The target is a histidine kinase from Legionella, possibly a single domain of it. The site spans a helix, neighbouring strands and several loops, and the binder is an antibody Fv.

Target sequence: MADINEMELMIRETLDYFRDINNEEKPQRFDLVALLSSLKEDALELNYEVSFNSDCPKLVYYGSVNLLKRAFSNLINNAAHYGVKAAIQLQCLPKQIEITITDQGPGLSTTDLEHVFLPFYRGENSRSRNTGGTGLGLTIAQEILQMHQGNIVLSNLMERGLKVIVTLPIKPLQ

Starting design: VH: EVQLVQSGAEVKKPGSSVKVSCKASGYSISIYAVHWVRQAPGQSLEWIGYINNMFGLEDYNQKFKNRATLTVDNPTNTAYMELSSLRSEDTAFYYCVNWRFIGSYWGQGTLVTVSS VL: DIQLTQSPSTLSASVGDRVTITCRASESVSYSSNHFLTWFQQKPGKAPKLLMYAASILASGVPSRFSGSGSGTEFTLTISSLQPDDFATYYCQQNFHYPRSFGQGTKVEVK

The two are predicted to dock like this:
């Protein structure tokens, strides 16, 4: 009973968050390379080991800057939390962009990989509600990416670590 | 609560056009893509296309690309699907859909009947 | 384009029966353990209702007698003990590539 009420409150707070941001934010053109670079620098200031590489020096993207910042921050912080080192790669493809975030941690079990995007899902190594580990960080990131017609998938790397792949469609500029 | 309410049933002649409306409540229609799907009586579902008006994105099933037009009117919080050059095989229920990761929200459907 | 083929097309069953519906994709709709296959339930005169996404994850409010499995090109929906409310048509749908596509449906009807 208490858990059900708590879940309903968290779902409502998540929906209110998106409503409040989108009511006031208009999409804009911005440099996605600069955004990702800024997020890497923020992570470094928090003593995480993070690198960023891009195959294009600048990428003008049309989207909700604050929402995308929240989505990528959630993903980068998770990578840093699970691994000793996180690496962000941006690849500019003809019809989409691909952002890959890898870490050097233990990866996720097959069960966790299948369920990690569920609201309130907690993996075997996550127990805390007070660290942003309510099970909503990846759900929020996925929702923001879906708003931008993007996609997100996870897989374990061969030796060790988790790989997160984000794709976002590119709209031709006129 | 998220809700999609569509315009009423229509009877059209071959060669004409139909414009189905889909009014959203509980959220701004532009934030998520609006998908359109149709279902001929007794048949399976067929994806027509989507429009994400906030980010200027749209895509169409090739089958409908030259006949279907998807639009959004932000002031009325309403999406529209227009299908031109109607044929009898276009007789179907037409649905607007908000597909989210944690759920999907469907309009009630609009029957479009194309007959002489 | 990815085609989805369901089997059987029609299934006659009684309350309490175990029901299994198969969906086969013309090409993989999975990346690693991420499955882009959705199941819908539709009753006559109603819009489809989300039943299950990511091949195996129940939508909110869906009873636990429903389960899903599969990967790549082969997926199944199972109803462990059919209830009166479960007589409906079931569709699989893929969201791996555009255009999105649906199976032709499986009608589960009273024996």
């Amino acid at each position: 009973m208490a858990d059900i009420n708590e879940m309903e409150l968290m779902i409502r707070e998540t929906l209110d968050y998106f409503r409040d941001i989108n009511n006031e934010e208009k999409p804009q053109r911005f440099d996605l390379v600069a955004l990702l670079s800024s997020l890497k620098e923020d992570a470094l200031e928090l003593n995480y080991e993070v690198s960023f590489n891009s195959d294009c020096p600048k990428l003008v993207y049309y989207g909700s800057v604050n929402l995308l910042k929240r989505a990528f921050s959630n993903l980068i912080n998770n990578a840093a939390h699970y691994g000793v080192k996180a690496a962000i790669q941006l690849q500019c493809l003809p019809k989409q962009i691909e952002i890959t975030i890898t870490d050097q941690g233990p990866g996720l079990s097959t069960t966790d990989l299948e369920h990690v995007f569920l609201p309130f899902y907690r993996g075997e190594n996550s127990r805390s509600r007070n660290t942003g580990g309510t099970g909503l960080g990846l759900t929020i990131a996925q929702e923001i990416l879906q708003m931008h017609q993007g996609n997100i998938v996870l897989s374990n790397l061969m030796e060790r670590g988790l790989k997160v792949i984000v794709t976002l469609p590119i709209k031709p500029l006129q | 609560e998220v809700q999609l309410v569509q315009s009423g049933a229509e009877v059209k002649k071959p060669g004409s056009s139909v414009k189905v409306s889909c009014k959203a409540s509980g959220y701004s229609i532009s934030i998520y893509a609006v998908h359109w799907v149709r279902q001929a009586p007794g048949q399976s579902l067929e994806w027509i296309g989507y429009i994400n008006n906030m980010f200027g994105l749209e895509d169409y099933n090739q089958k409908f690309k030259n006949r279907a037009t998807l639009t959004v009117d932000n002031p009325t919080n309403t999406a529209y699907m227009e299908l031109s050059s109607l044929r009898s095989e276009d007789t179907a229920f037409y649905y607007c859909v908000n597909w989210r990761f944690i759920g999907s929200y469907w309009g009630q459907g609009t029957l479009v009947t194309v007959s002489s | 384009d990815i085609q989805l083929t369901q089997s059987p097309s029609t299934l006659s069953a009684s309350v309490g029966d175990r029901v299994t519906i198969t969906c086969r994709a013309s090409e993989s709709v999975s990346y690693s353990s991420n499955h882009f296959l959705t199941w819908f339930q539709q009753k006559p005169g109603k819009a489809p209702k989300l039943l299950m996404y990511a091949a195996s994850i129940l939508a909110s409010g869906v009873p636990s007698r429903f389960s899903g499995s599969g990967s790549g090109t082969e997926f199944t929906l199972t109803i462990s003990s059919l209830q009166p409310d479960d007589f409906a048509t079931y569709y699989c749908q893929q969201n791996f590539h555009y255009p999105r596509s649906f199976g032709q449906g499986t009608k589960v009807e009273v024996k």

Binder residues carry H: for the heavy chain or L: for the light chain, and target residues have no prefix. Numbering is sequential along each chain. Initially, the heavy chain covers the helix around E143, Q146 and M147, while CDR-L1 lies against the strand around V153. The structures and binding outcomes here all come from computation, not measurement. Each mutant is compared with the parent sequence, the best design so far.

## Mutant 1: H:G56E

In CDR-H2, H:G56 makes a backbone hydrogen bond to K171. From what the model says, H:G56E likely enhances binding, and it joins the parent sequence.

The glutamate rests against Y62 and forms a salt bridge with K171. Elsewhere, H:L57 reaches P169, H:R100 pairs with E143, and L:Y31 meets S155. The charge may help, but simply replacing a flexible glycine may also steady the loop.

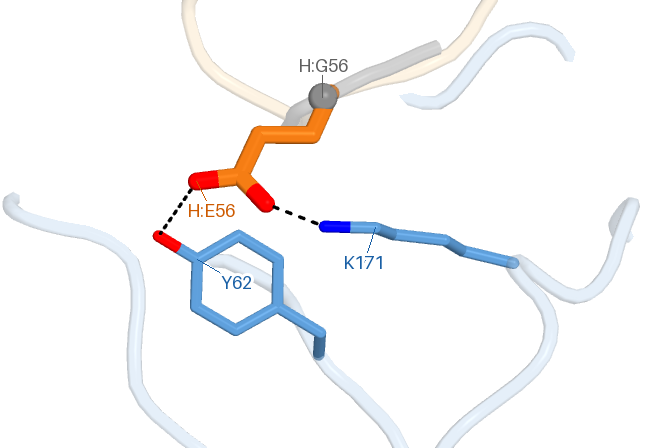
H:G56E beside Y62 and K171, with the old residue gray, the new one orange and target residues blue. Only one of the repeated predictions is pictured each time, with dashes for its possible hydrogen bonds; the text counts only contacts that most of the models share.

## Mutant 2: L:Y31G

The ring of L:Y31, in CDR-L1, lies across V153, S155 and I165. The model suggests that L:Y31G leaves affinity far lower than before.

No reliable binding arrangement emerges. This largely nonpolar strand surface probably needs a large side chain to cover it.

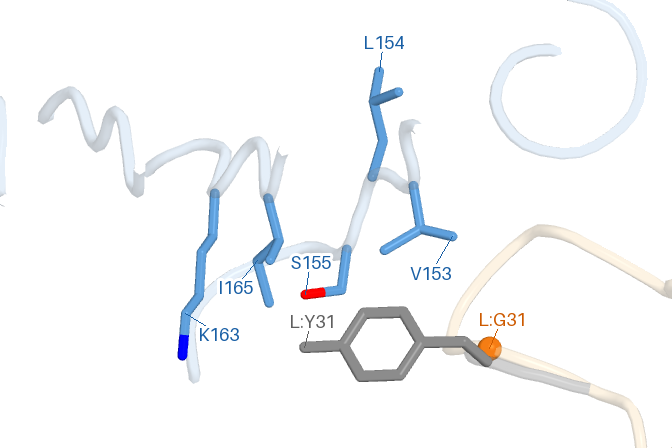
L:Y31G overlaid on the parent's pose, near V153, S155 and I165.

## Mutant 3: H:F55Q and L:N34V

H:F55 in CDR-H2 nestles among P27, G63, S64, M147 and H148. L:N34 in CDR-L1 touches V153 and hydrogen-bonds to the L154 backbone. The variant with H:F55Q and L:N34V is predicted to lose much of its affinity.

The antibody cannot be placed with confidence. Losing either the aromatic packing or the amide's hydrogen bond could be responsible.

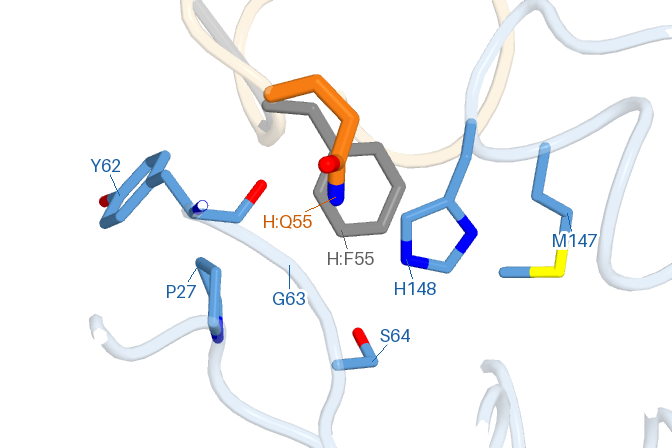
H:F55Q overlaid on the parent's pose, near P27, M147 and H148.

## Mutant 4: H:F55H and L:F36S

H:F55H changes the ring between P27 and M147, while L:F36S removes a CDR-L1 ring lying against N151 and V153. The predicted verdict is a severely impaired binder.

The pose shifts. The histidine still touches P27 and hydrogen-bonds to H148 and the M147 backbone, but loses G63 and S64. The serine makes no lasting contact. The new polar bonds apparently cannot offset the packing lost across both positions.

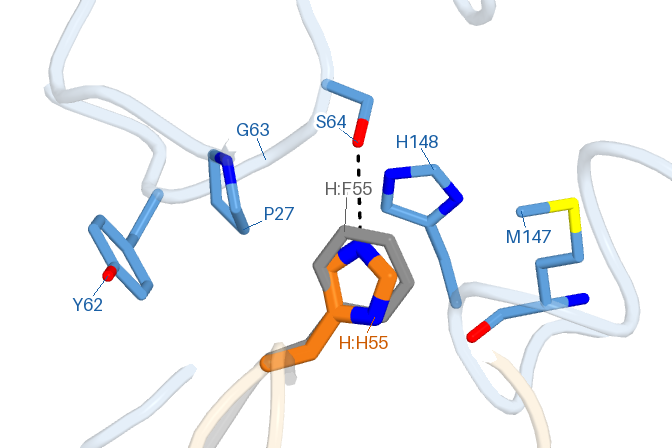
H:F55H among P27, G63, S64, M147 and H148.

## Mutant 5: H:Y32F and H:F55L

H:Y32 in CDR-H1 hydrogen-bonds to E143 and touches M147, which also contacts H:F55. Grafting H:Y32F and H:F55L onto the parent sequence greatly loosens its predicted grip.

No dependable pose results. Phenylalanine lacks the hydroxyl for E143, and leucine, though hydrophobic, lacks a flat ring. Either difference may matter.

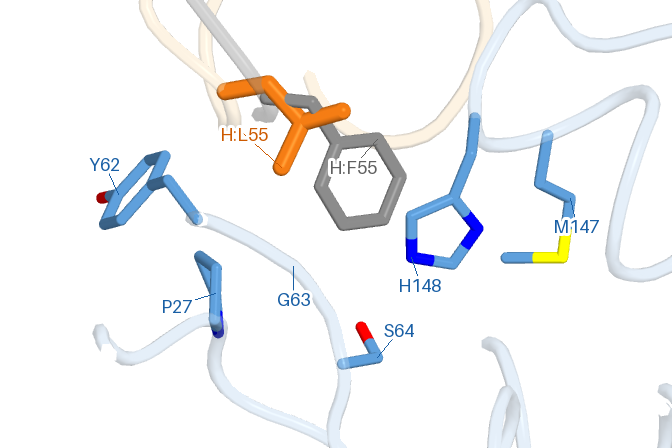
H:F55L overlaid on the parent's pose, near P27, S64 and M147.

## Mutant 6: H:F101L and L:S32R

H:F101 in CDR-H3 leans on Q142 and Q146, and its backbone hydrogen-bonds to Q146. L:S32 in CDR-L1 touches S155. According to the model, H:F101L with L:S32R likely diminishes binding sharply.

The new contacts are uncertain. Leucine may cover too little of the helix, or arginine may crowd the strand.

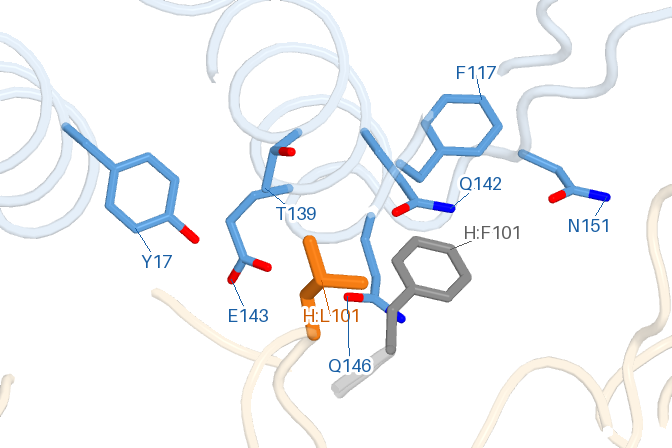
H:F101L near F117, Q142 and Q146.

## Mutant 7: H:Y50S

H:Y50 in CDR-H2 rests against Q149. The model suggests that H:Y50S leaves affinity much lower than before.

The complex has no convincing pose. Serine is presumably too short to reach Q149, and the tyrosine may also support neighbouring binder loops.

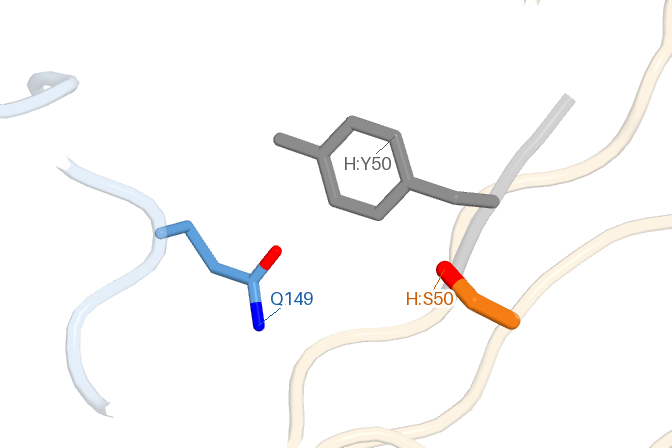
H:Y50S beside Q149.

## Mutant 8: H:N52R

H:N52 in CDR-H2 hydrogen-bonds to the M147 backbone and touches Q149. The H:N52R variant is expected to lose a great deal of affinity.

Its placement is unresolved. A short amide seems suited to the backbone at this helix end, where arginine probably lacks room.

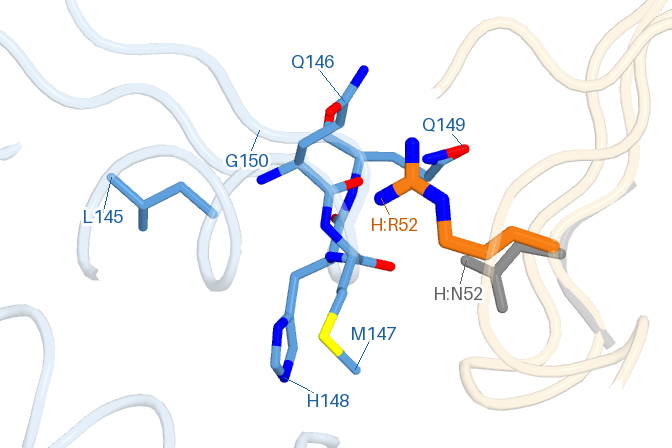
H:N52R overlaid on the parent's pose, near M147, H148 and Q149.

## Mutant 9: H:M54R

H:M54 in CDR-H2 lies against P27. For H:M54R, the computed verdict is an improved binder, and the mutation is carried forward.

Arginine keeps the P27 contact and hydrogen-bonds to the backbones of N22 and E25. H:I31 also meets N23, and H:Y32 meets R19. Arginine's stem probably stands in for methionine while its tip donates bonds to exposed carbonyls.

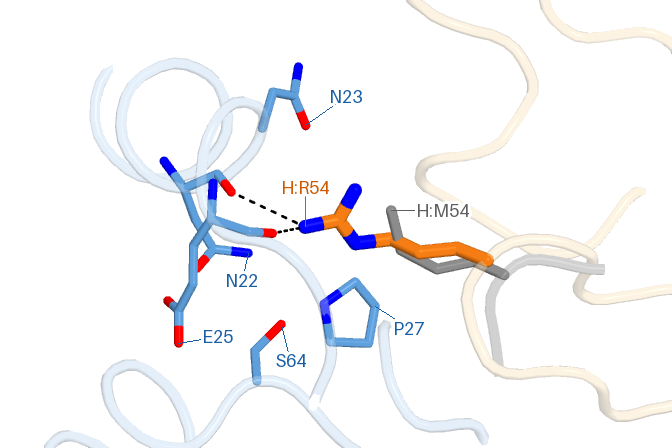
H:M54R near N22, E25 and P27.

## Mutant 10: L:Y31S

L:Y31 still covers V153, S155 and I165. Introducing L:Y31S into the parent sequence greatly weakens its modelled grip.

Serine retains only V153. L:Y53 gains a contact with L118, while H:Y32 loses R19. As with glycine, the missing ring is the likely cause, and a hydroxyl alone seems no substitute.

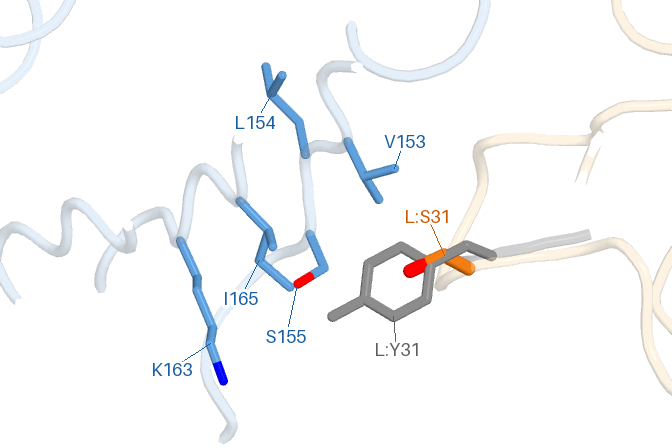
L:Y31S beside V153, S155 and I165.

## Mutant 11: H:R100E

In the current parent's structure, H:R100 of CDR-H3 forms a salt bridge with D16 and sits near the like-charged R19. From what the model says, H:R100E likely diminishes binding.

The antibody adopts a different pose, with the glutamate paired to K163. Reversing the charge plausibly disfavours the original position near the acidic D16 and E143.

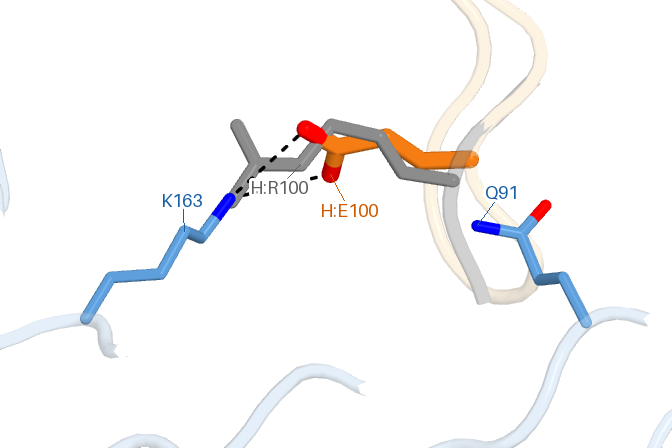
H:R100E near Q91 and K163, with the parent overlaid on the mutant's pose.

## Mutant 12: H:S28K and L:F36Y

H:S28 in CDR-H1 only grazes N23, whereas L:F36 sits against N151 and V153. The model suggests that H:S28K with L:F36Y leaves affinity far below the parent's.

The lysine brushes N23 and E24. The tyrosine keeps V153, loses N151 and hydrogen-bonds to the I152 backbone. H:I31 also gains M147, and H:R54 bonds to S64. These contacts do not explain so large a drop.

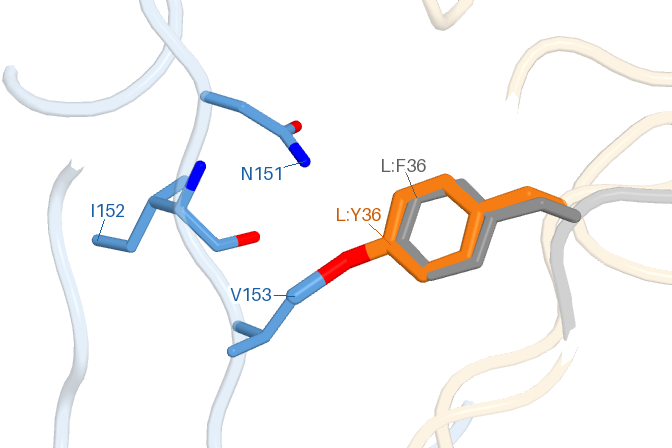
L:F36Y beside N151, I152 and V153.

## Mutant 13: H:F101W and L:N34Q

H:F101 lies on Q142 and Q146, while L:N34 touches V153 and bonds to the L154 backbone. The variant with H:F101W and L:N34Q gains predicted affinity, and both mutations enter the parent sequence.

Tryptophan keeps the old contacts, adds P119 and T139, and hydrogen-bonds to E143. Glutamine bonds to the backbones of both I152 and L154. Elsewhere, H:R54 bonds to S64, and L:Y31 touches L154 and bonds to S155. Each mutation seems to extend the reach of chemistry already present, though their contributions cannot be separated.

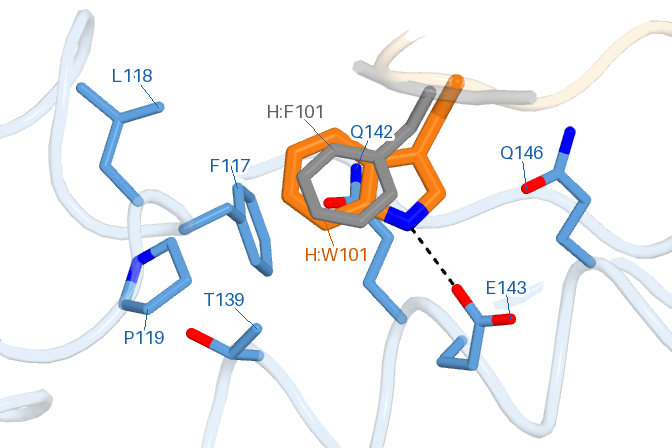
H:F101W among P119, T139, Q142, E143 and Q146.

## Mutant 14: H:E56A and H:Y105Q

H:E56 touches Y62 and pairs with K171, while H:Y105 in CDR-H3 has no consistent target contact. Adding H:E56A and H:Y105Q leaves the predicted grip about the same, so the parent sequence stands.

Alanine only skims Y62 and K171, the glutamine stays unengaged, and L:Y31 loses I165. Unless the two mutations offset each other, the salt bridge looks dispensable, and the earlier gain may owe more to replacing glycine.

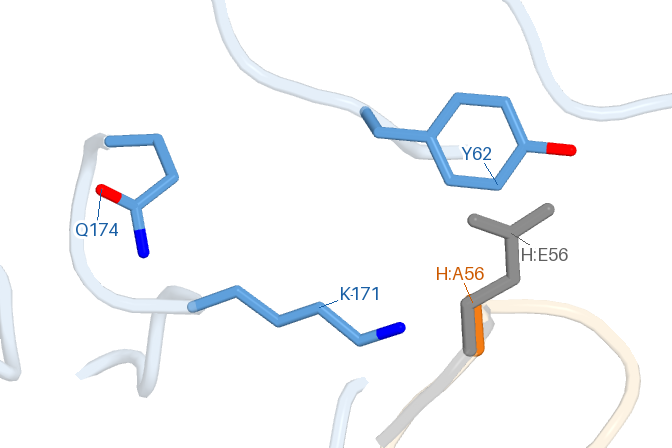
H:E56A near Y62, K171 and Q174.

## What the target wants

The best design carries H:M54R, H:G56E, H:F101W and L:N34Q. It is predicted to bind far better than the starting design, with a confidently modelled interface.

Final design: VH: EVQLVQSGAEVKKPGSSVKVSCKASGYSISIYAVHWVRQAPGQSLEWIGYINNRFELEDYNQKFKNRATLTVDNPTNTAYMELSSLRSEDTAFYYCVNWRWIGSYWGQGTLVTVSS VL: DIQLTQSPSTLSASVGDRVTITCRASESVSYSSQHFLTWFQQKPGKAPKLLMYAASILASGVPSRFSGSGSGTEFTLTISSLQPDDFATYYCQQNFHYPRSFGQGTKVEVK

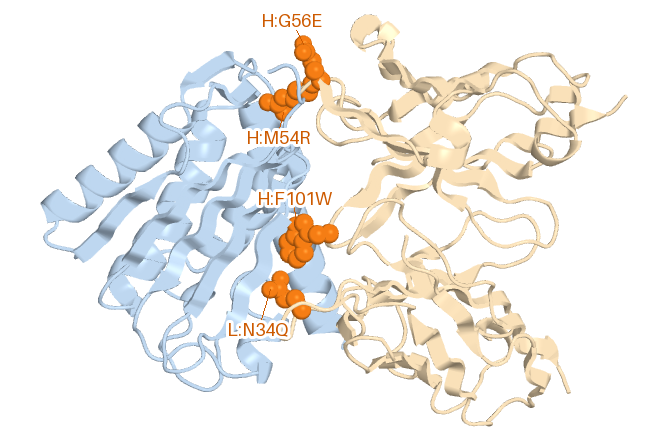
The final complex, with the target pale blue, the binder pale orange and the mutated side chains as orange spheres.

The predictions favor aromatic side chains across the site: L:Y31 over V153 and I165, and H:Y50 against Q149. Paired mutations suggest the same for H:F55 between P27 and M147, L:F36 on N151 and V153, and H:W101 along the helix.

Around these rings, they favor hydrogen bonds to the target's backbone, from a short amide at H:52, arginine at H:54 and probably glutamine at L:34. H:Y32 and the positive H:R100 suit E143, while H:56 appears to accept glutamate or alanine.

The predictions argue against shrinking the interface rings, placing arginine at H:52 or reversing the charge at H:100. New hydrogen bonds alone do not ensure a gain, as the mutants containing H:F55H and L:F36Y show. The favored changes keep a position's existing contacts and build outward from them.